A tyrosine on a helix, flanked by histidines, marks this site on a DinB superfamily protein from Niabella. All structures and outcomes here are computed predictions, not laboratory measurements.

Target: MKRTELIAQHLIEVHEGNNWTSVAIADTISDIGWSEAFAPVPFSPNTIALLLGHIAYWNRIVAERGRGITPVIAGHNGFEVPEAGTGSWEKLKEVLFRSARELAEVIRQFDEAKLEMPVLPEHSSAYKNFQGQVEHAHYHLGQIVMIKKYLRSAG

Starting minibinder: DDFFDDFSFYVREFIDFIRMLLPIFEHDFDGPFSSQDIYILVFGFVRFVSFVHSFEKLTPFAKKLLKVLSTGDKDEKIKELKKLLKELEELAQ

Backbone model:
């Protein structure tokens, strides 16, 4: 199996999972309604919604880099979400999973021979960017799980 | 340079992570979090920040953070996290 296919598989697995052996964003948020997703907690400035927006934002940034495009990095760093509500929550989830599939496809199409080369001039390697986003998503999934546990325990 | 090698980004992420951890220990949040939950969260963070090459400047901080997991005394965990936070805040200016 190509390294690019393995990395793309890892990216999809952190977002969508497999059926019974790993923690994934999809399973974690499957029973979260919009009010929980936008609820503040006392130990973090981030809501579940903000974390999803941030992950989706970086999926897109890394995808652009994999296409050879230098994206402009916004000051909000992807921590920007629409006004709370059922519609915005459902849209945010849709955007997240679409961003993951788009990045996975960019990774699959990426020339494996170039993985250890800078993804763009003066940037870190393509491997660091692609696998780094997988690790980045796992980290924020941990935060989402913690916030969910807190909200469920406080009720 | 790029986002994954941006030192100020990782300093901010480190600060934000510790600001999340401190209240969990200080207030106990009445036990919704097992020690395993905390271990997985901290290890996940350290694994993420260890993945970038510019992490060398943050390696001492990552090692100190991992040592908190092996510290048995909650008050000592809080003390070490507060010290680490202050050092990182000074680094961030």
């Amino acid at each position: 199996m190509k390294r690019t296919e393995l990395i793309a598989q890892h990216l999809i697995e952190v977002h969508e999972g497999n059926n019974w052996t790993s923690v994934a964003i999809a399973d974690t948020i499957s029973d979260i309604g919009w009010s929980e997703a936008f609820a503040p907690v006392p130990f973090s400035p981030n809501t579940i919604a903000l974390l999803l927006g941030h992950i989706a934002y970086w999926n897109r940034i890394v995808a652009e880099r994999g296409r050879g495009i230098t994206p402009v990095i916004a000051g909000h760093n992807g921590f920007e979400v629409p006004e709370a509500g059922t519609g915005s929550w459902e849209k945010l989830k849709e955007v997240l999973f679409r961003s993951a599939r788009e990045l996975a496809e960019v990774i699959r199409q990426f020339d494996e021979a170039k993985l250890e080369m800078p993804v763009l001039p003066e940037h870190s390697s393509a491997y660091k960017n692609f696998q780094g986003q997988v690790e980045h998503a796992h980290y924020h999934l941990g935060q989402i799980v913690m916030i969910k546990k807190y909200l469920r325990s406080a009720g | 340079d790029d986002f994954f090698d941006d030192f100020s980004f990782y300093v901010r992420e480190f600060i934000d992570f510790i600001r999340m951890l401190l209240p969990i220990f200080e207030h106990d949040f009445d036990g919704p979090f097992s020690s395993q939950d905390i271990y997985i969260l901290v290890f996940g963070f350290v694994r993420f920040v260890s993945f970038v090459h510019s992490f060398e400047k943050l390696t001492p901080f990552a090692k100190k953070l991992l040592k908190v997991l092996s510290t048995g005394d909650k008050d000592e965990k809080i003390k070490e996290l507060k010290k680490l936070l202050k050092e990182l805040e000074e680094l961030a200016q």

Each candidate mutates the baseline, the best binder so far. Mutated residues belong to the binder, and the partners they touch, including all those in parentheses, belong to the target.

## Candidate 1

If phenylalanine 45 to serine (against Tyr139) and phenylalanine 48 to leucine (against Glu135, His136 and Tyr139) were the only changes, would binding remain the same?

No, predicted binding falls sharply. No reliable pose emerges, suggesting that this target helix needs one or both rings.

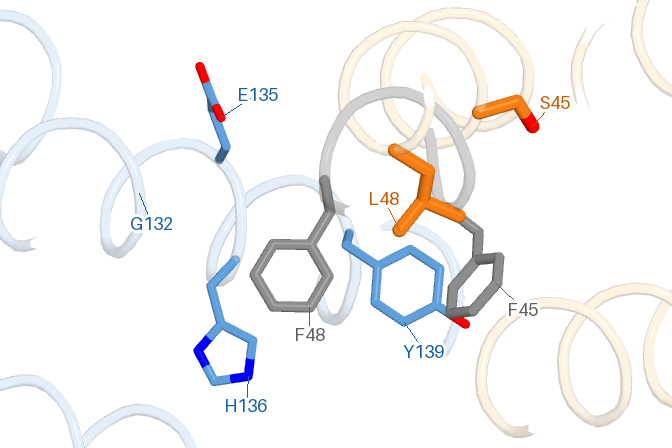
Phenylalanine 45 to serine and phenylalanine 48 to leucine near Tyr139, with old side chains gray, new ones orange and target residues blue. Throughout, dashed lines are the polar contacts of just the one model drawn; the text goes by what most predictions agree on, which may be fewer bonds.

## Candidate 2

Would phenylalanine 45 to aspartate (against Tyr139) with histidine 53 to asparagine (grazing Lys128) beat the baseline?

Probably not; it is predicted to fall far short. Its placement is uncertain, perhaps because a carboxylate replaces aromatic packing poorly.

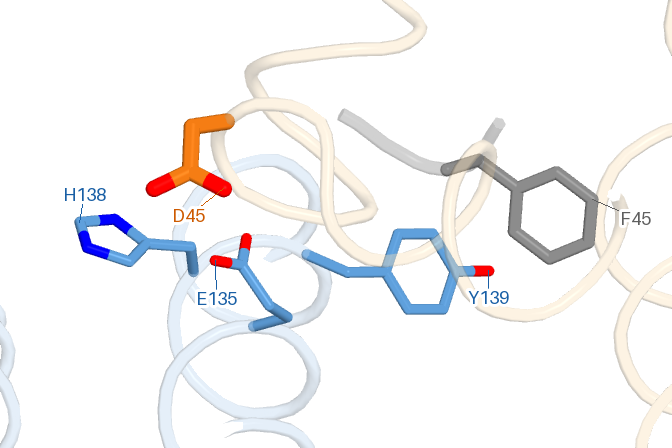
Phenylalanine 45 to aspartate near target Tyr139, overlaid on the earlier pose.

## Candidate 3

Is phenylalanine 33 to alanine (against Phe43, Met146, Lys149 and Tyr150) with phenylalanine 48 to histidine (against Glu135, His136 and Tyr139) a gain, a loss or neutral?

A large predicted loss, without a dependable pose. Both patches give up hydrophobic surface, so either could be responsible.

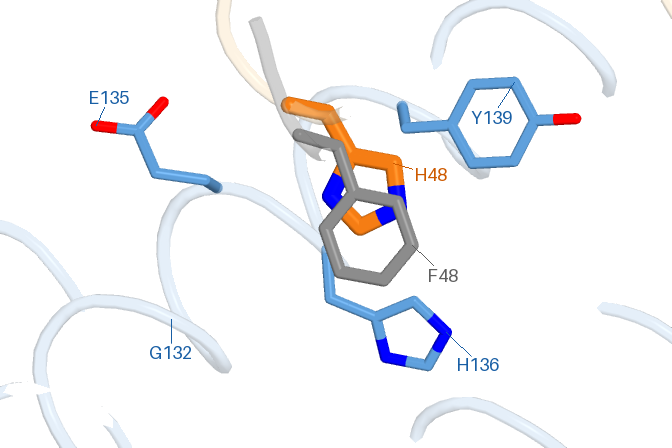
Phenylalanine 48 to histidine near target Glu135, His136 and Tyr139.

## Candidate 4

Would binding remain the same with glutamate 13 to aspartate (grazing Asn77, Tyr139 and His140), phenylalanine 29 to tyrosine (against Pro42, Phe43 and Tyr150) and proline 32 to tyrosine (against Ser153)?

Yes, predicted binding is about level. Tyr29 keeps its partners and Tyr32 adds Tyr150 and Ala154, while Asp13 loses touch, possibly cancelling a benefit.

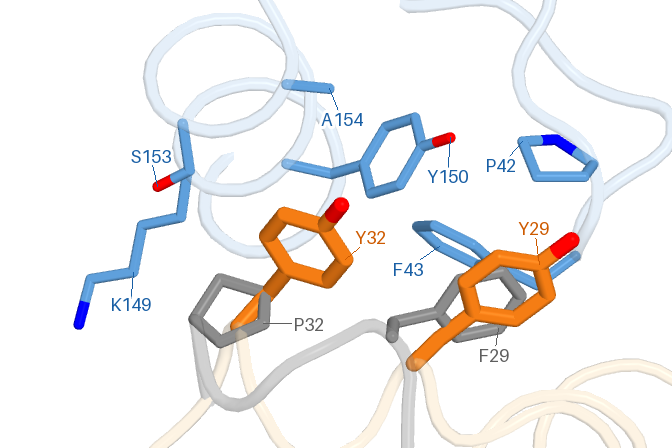
Phenylalanine 29 and proline 32 to tyrosine near target Phe43 and Tyr150.

## Candidate 5

Would the same mutations of phenylalanine 29 and proline 32 to tyrosine beat the baseline alongside aspartate 1 to serine (no steady partner) and proline 23 to lysine (against Phe43)?

Most likely, yes; predicted binding improves, making this the baseline. Lys23 keeps Phe43, Tyr29 releases Tyr150, and Tyr32 again spreads across Tyr150, Ser153 and Ala154. The edge over candidate 4 could come from Ser1, Lys23 or retaining Glu13.

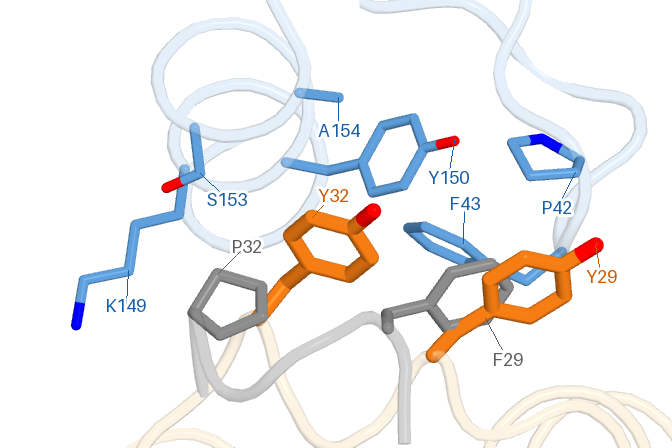
Proline 32 and phenylalanine 29 to tyrosine near target Pro42 and Ser153.

## Candidate 6

Is phenylalanine 17 to leucine (against Tyr139) with phenylalanine 48 to tyrosine (against Glu135, His136 and Tyr139) a gain, a loss or neutral?

A predicted gain, and both carry forward. Leu17 only brushes Tyr139, while Tyr48 keeps its partners. A hydroxyl-bearing ring may suit these polar neighbors, though neither mutation is tested alone.

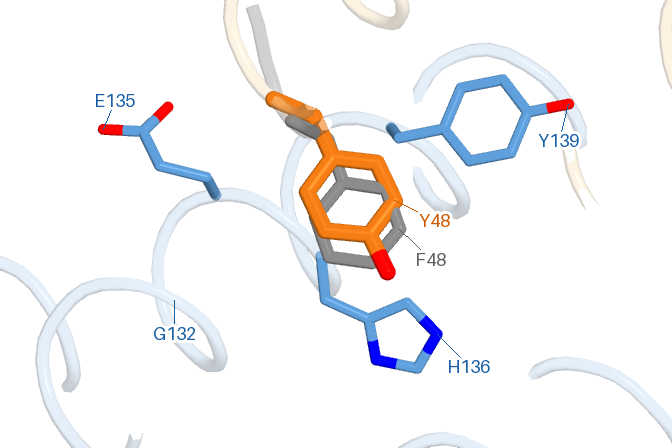
Phenylalanine 48 to tyrosine near target Glu135 and His136.

## Candidate 7

Would binding remain the same with phenylalanine 9 to tryptophan (grazing Asn77), leucine 41 to tyrosine (against Tyr139, Gly142, Gln143 and Met146) and phenylalanine 45 to proline (against Tyr139)?

No, modelled binding drops steeply. Trp9 has no steady partner, and Tyr41 loses Tyr139 and Gly142, perhaps through crowding. Pro45 still meets Tyr139 but probably distorts the binder's second helix.

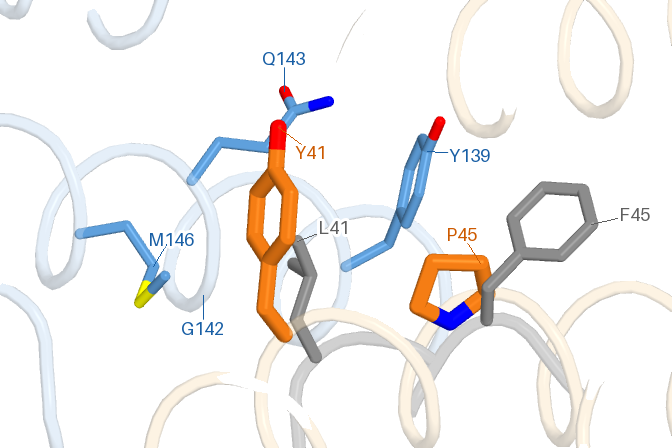
Leucine 41 to tyrosine and phenylalanine 45 to proline near target Tyr139 and Met146.

## Candidate 8

Consider aspartate 2 to methionine (salt-bridged to Arg65), phenylalanine 4 to tyrosine (against Trp58, Val62, Gly132 and Gln133), phenylalanine 33 to alanine (against Phe43, Met146, Lys149 and Tyr150) and tyrosine 48 to phenylalanine (against Glu135, His136 and Tyr139). Would they beat the baseline?

Probably not; predicted binding is far weaker. The salt bridge disappears, Tyr4 keeps only Trp58 and Ala33 only Met146, while Phe48 holds its partners. As in candidate 3, removing the ring at 33 is a plausible cause.

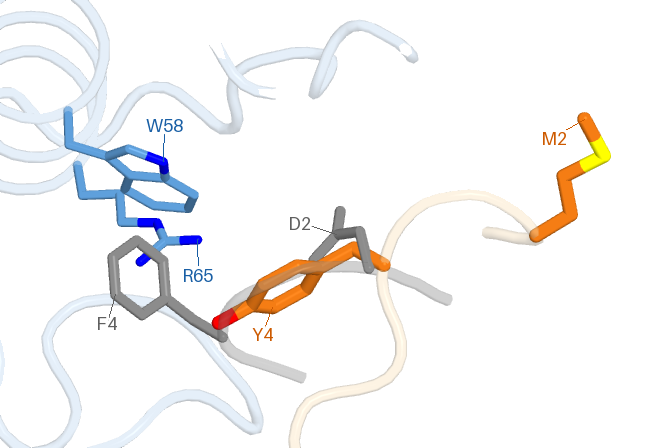
Phenylalanine 4 to tyrosine and aspartate 2 to methionine near target Trp58 and Arg65, old binder overlaid.

## Candidate 9

Take leucine 17 to glutamate (grazing Tyr139), tyrosine 32 to arginine (against Tyr150, Ser153 and Ala154), phenylalanine 33 to tryptophan (against Phe43, Met146, Lys149 and Tyr150) and phenylalanine 51 to valine (against Tyr127, Gln131 and Glu135). Gain, loss or neutral?

A predicted loss, despite hydrogen bonds from Glu17 to Tyr139 and Trp33 to the Met146 backbone. Arg32 trades Ala154 for Gly155, and Val51 disengages. The cost of partly burying new charges may outweigh those bonds.

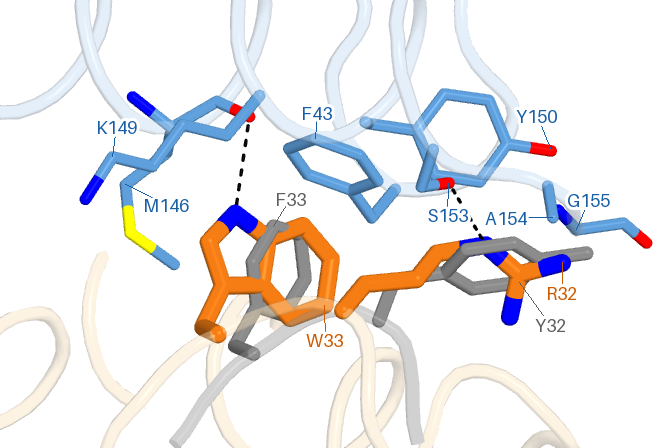
Phenylalanine 33 to tryptophan and tyrosine 32 to arginine near target Met146 and Tyr150.

## Candidate 10

Would binding remain the same with aspartate 2 to glutamate (salt-bridged to Arg65), phenylalanine 4 to alanine (against Trp58, Val62, Gly132 and Gln133) and isoleucine 15 to alanine (no steady partner)?

Yes, roughly, in the prediction. None of the new residues holds a contact, suggesting that the binder's N-terminal tip contributes little.

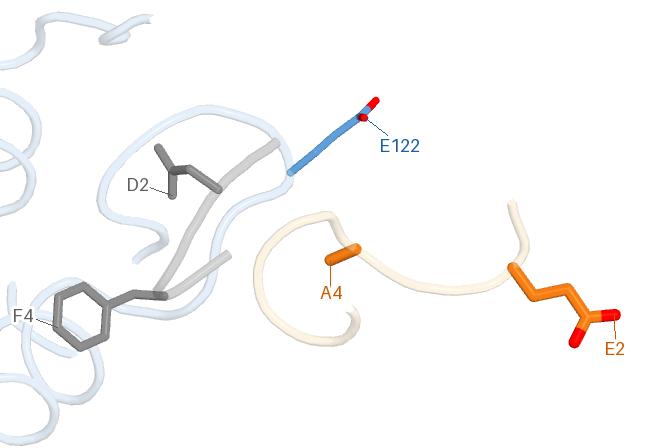
Phenylalanine 4 to alanine and aspartate 2 to glutamate near target Glu122, old binder overlaid.

## Candidate 11

Would phenylalanine 4 to tyrosine (against the same Trp58 patch) with isoleucine 24 to glutamine (against Phe43) beat the baseline?

Probably not; computed binding falls far short. Both positions disengage. Since candidate 10 tolerates lost contacts at 4, a polar amide beside target Phe43 is suspect, although Tyr4 may do its own harm.

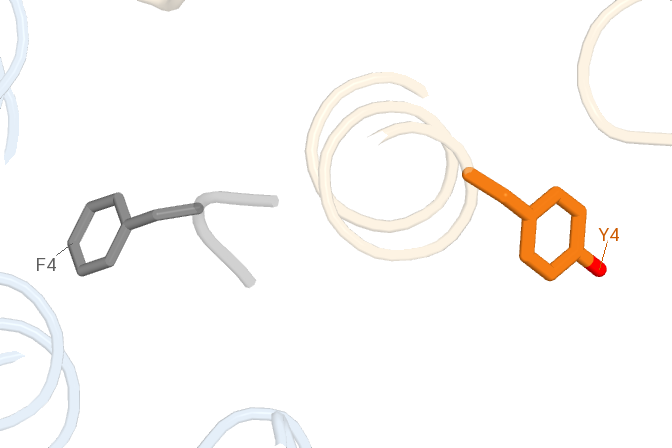
Phenylalanine 4 to tyrosine, old binder overlaid, with no target residue nearby.

## Candidate 12

Is methionine 20 to alanine (against Phe43 and Met146) with phenylalanine 45 to leucine (against Tyr139) a gain, a loss or neutral?

A predicted loss. Ala20 scarcely reaches Phe43, while Leu45 still meets Tyr139. Smaller side chains probably cover these target rings less fully.

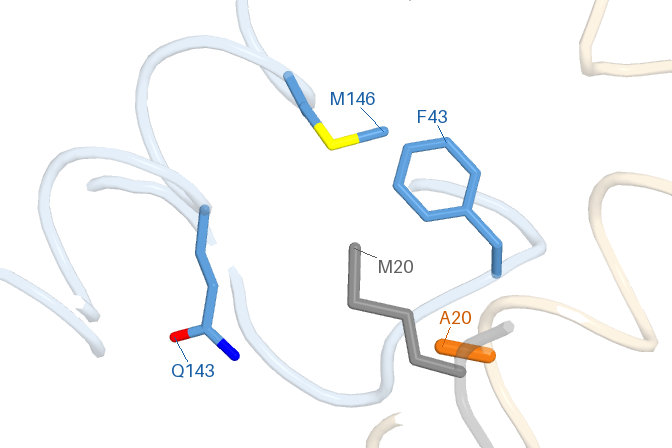
Methionine 20 to alanine near target Phe43 and Met146.

## Candidate 13

Would binding remain the same with phenylalanine 9 to alanine (grazing Asn77), glutamate 13 to aspartate (grazing Tyr139 and His140) and tyrosine 32 to phenylalanine (against Tyr150, Ser153 and Ala154)?

No, it is expected to decrease. Phe32 keeps its partners and the others lose only glancing touches, so the contacts leave this largely unexplained.

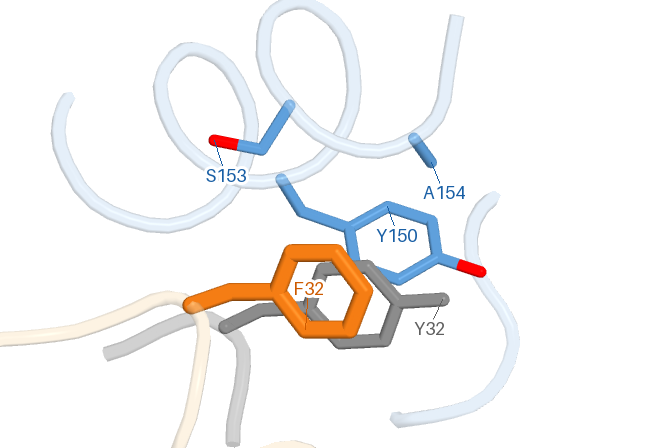
Tyrosine 32 to phenylalanine near target Tyr150, Ser153 and Ala154.

## Candidate 14

Would leucine 17 to isoleucine (grazing Tyr139), isoleucine 38 to phenylalanine (grazing Met146) and phenylalanine 51 to arginine (against Tyr127, Gln131 and Glu135) beat the baseline?

Probably not; they are predicted to be about even. Ile17 and Phe38 settle against their partners while Arg51 disengages. Either the effects cancel or the ring at 51 is dispensable.

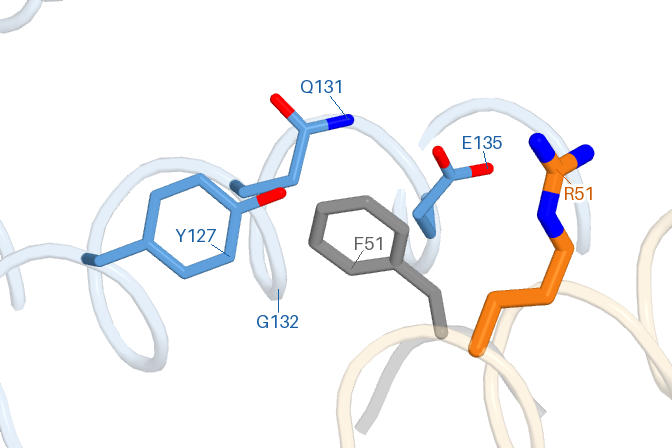
Phenylalanine 51 to arginine near target Tyr127 and Glu135.

## Candidate 15

Take isoleucine 24 to methionine (against Phe43), aspartate 37 to glutamate (salt-bridged to Lys149) and phenylalanine 51 to threonine (against Tyr127, Gln131 and Glu135). Gain, loss or neutral?

A predicted gain, and the new baseline. Met24 adds Met146, Glu37 keeps the bridge, and Thr51 retains Gln131 and Glu135. The pose shifts: binder Asp6 takes over Arg65 from Asp2, Phe9 meets Trp58 and Asn77, and Glu13 hydrogen-bonds to target histidines. Methionine's flexible reach or this reseating may explain the gain.

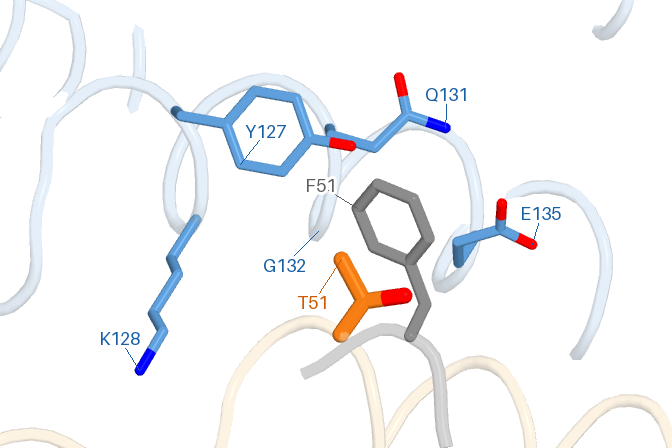
Phenylalanine 51 to threonine near target Gln131 and Glu135.

## Candidate 16

Would binding remain the same with aspartate 28 to glycine, serine 34 to threonine and glutamate 87 to aspartate, all at positions without steady partners?

Yes, predicted binding is about unchanged, probably because these loop and fourth-helix residues stay out of the interface.

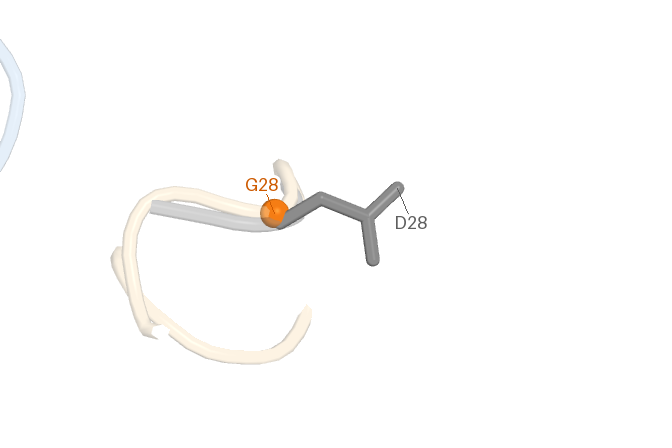
Aspartate 28 to glycine, with no target residue nearby.

## Candidate 17

Would aspartate 6 to glutamate (salt-bridged to Arg65), arginine 12 to valine (no steady partner), glutamate 13 to threonine (hydrogen-bonded to His54, His136 and His140) and methionine 20 to alanine (against Phe43 and Ser44) beat the baseline?

Probably not; modelled binding is far weaker. The bridge and histidine bonds vanish, Thr13 merely brushes Tyr139, and Ala20 hardly reaches Phe43. Threonine and alanine seem too short, though their effects cannot be separated.

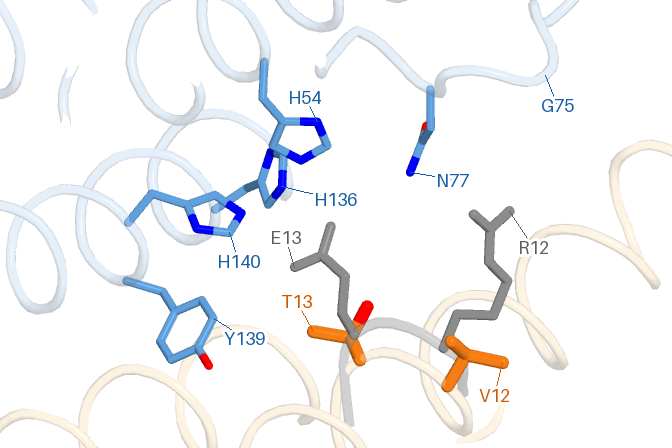
Glutamate 13 to threonine and arginine 12 to valine near target His54, His136 and His140.

## Candidate 18

Take glutamate 13 to arginine (bonded to those histidines), leucine 41 to arginine (against Tyr139, Gly142, Gln143 and Met146) and phenylalanine 45 to glutamate (against Tyr139). Gain, loss or neutral?

A large predicted loss, in a different pose. Arg13 and Glu45 find no steady partners, while Arg41 touches target Pro45 and hydrogen-bonds to its backbone. Charges probably suit the original hydrophobic patch poorly.

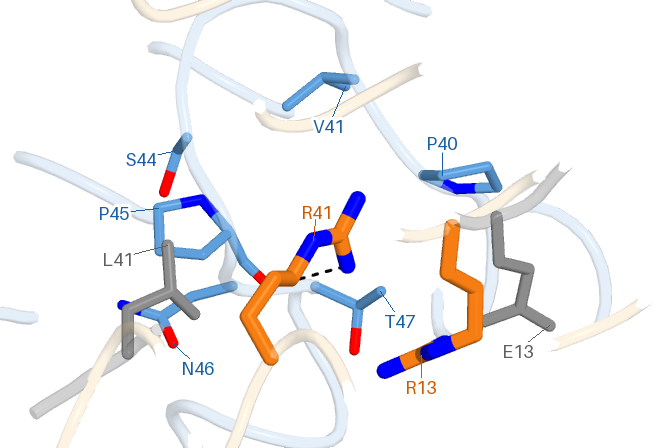
Leucine 41 and glutamate 13 to arginine, with target Ser44 and Pro45, old binder overlaid.

## What the predictions favor

Candidate 15, which inherits the mutations of candidates 5 and 6, is best overall, with far better predicted binding than the start.

Final sequence: SDFFDDFSFYVREFIDLIRMLLKMFEHDYDGYFSSQEIYILVFGFVRYVSTVHSFEKLTPFAKKLLKVLSTGDKDEKIKELKKLLKELEELAQ

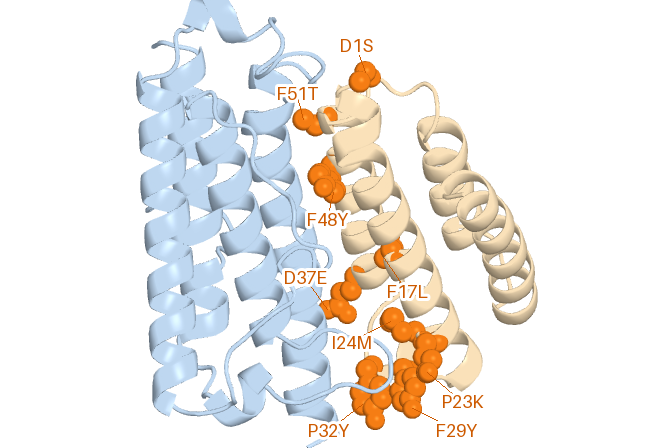
The final complex, with target pale blue, binder pale orange and mutated side chains as orange spheres.

The predictions favor a hydrophobic center: binder Met20, Met24 and Phe33 around target Phe43 and Met146, and binder Leu41 and Phe45 against target Tyr139. Binder Tyr29 and Tyr32 extend the packing to target Pro42 and Tyr150, while binder Tyr48 covers target Glu135 and His136. Polar partners complete the interface, with binder Glu13 reaching the target histidines and binder Asp6, Glu37 and Arg47 pairing with target Arg65, Lys149 and Glu135, respectively. Binder position 51 needs no ring.

Because mutations come in groups, the cautions are inferences. The predictions disfavor alanine at binder positions 20 or 33, glutamine at 24, bulk or charge at 41, replacing Glu13 or Phe45, and side chains smaller than phenylalanine at 48.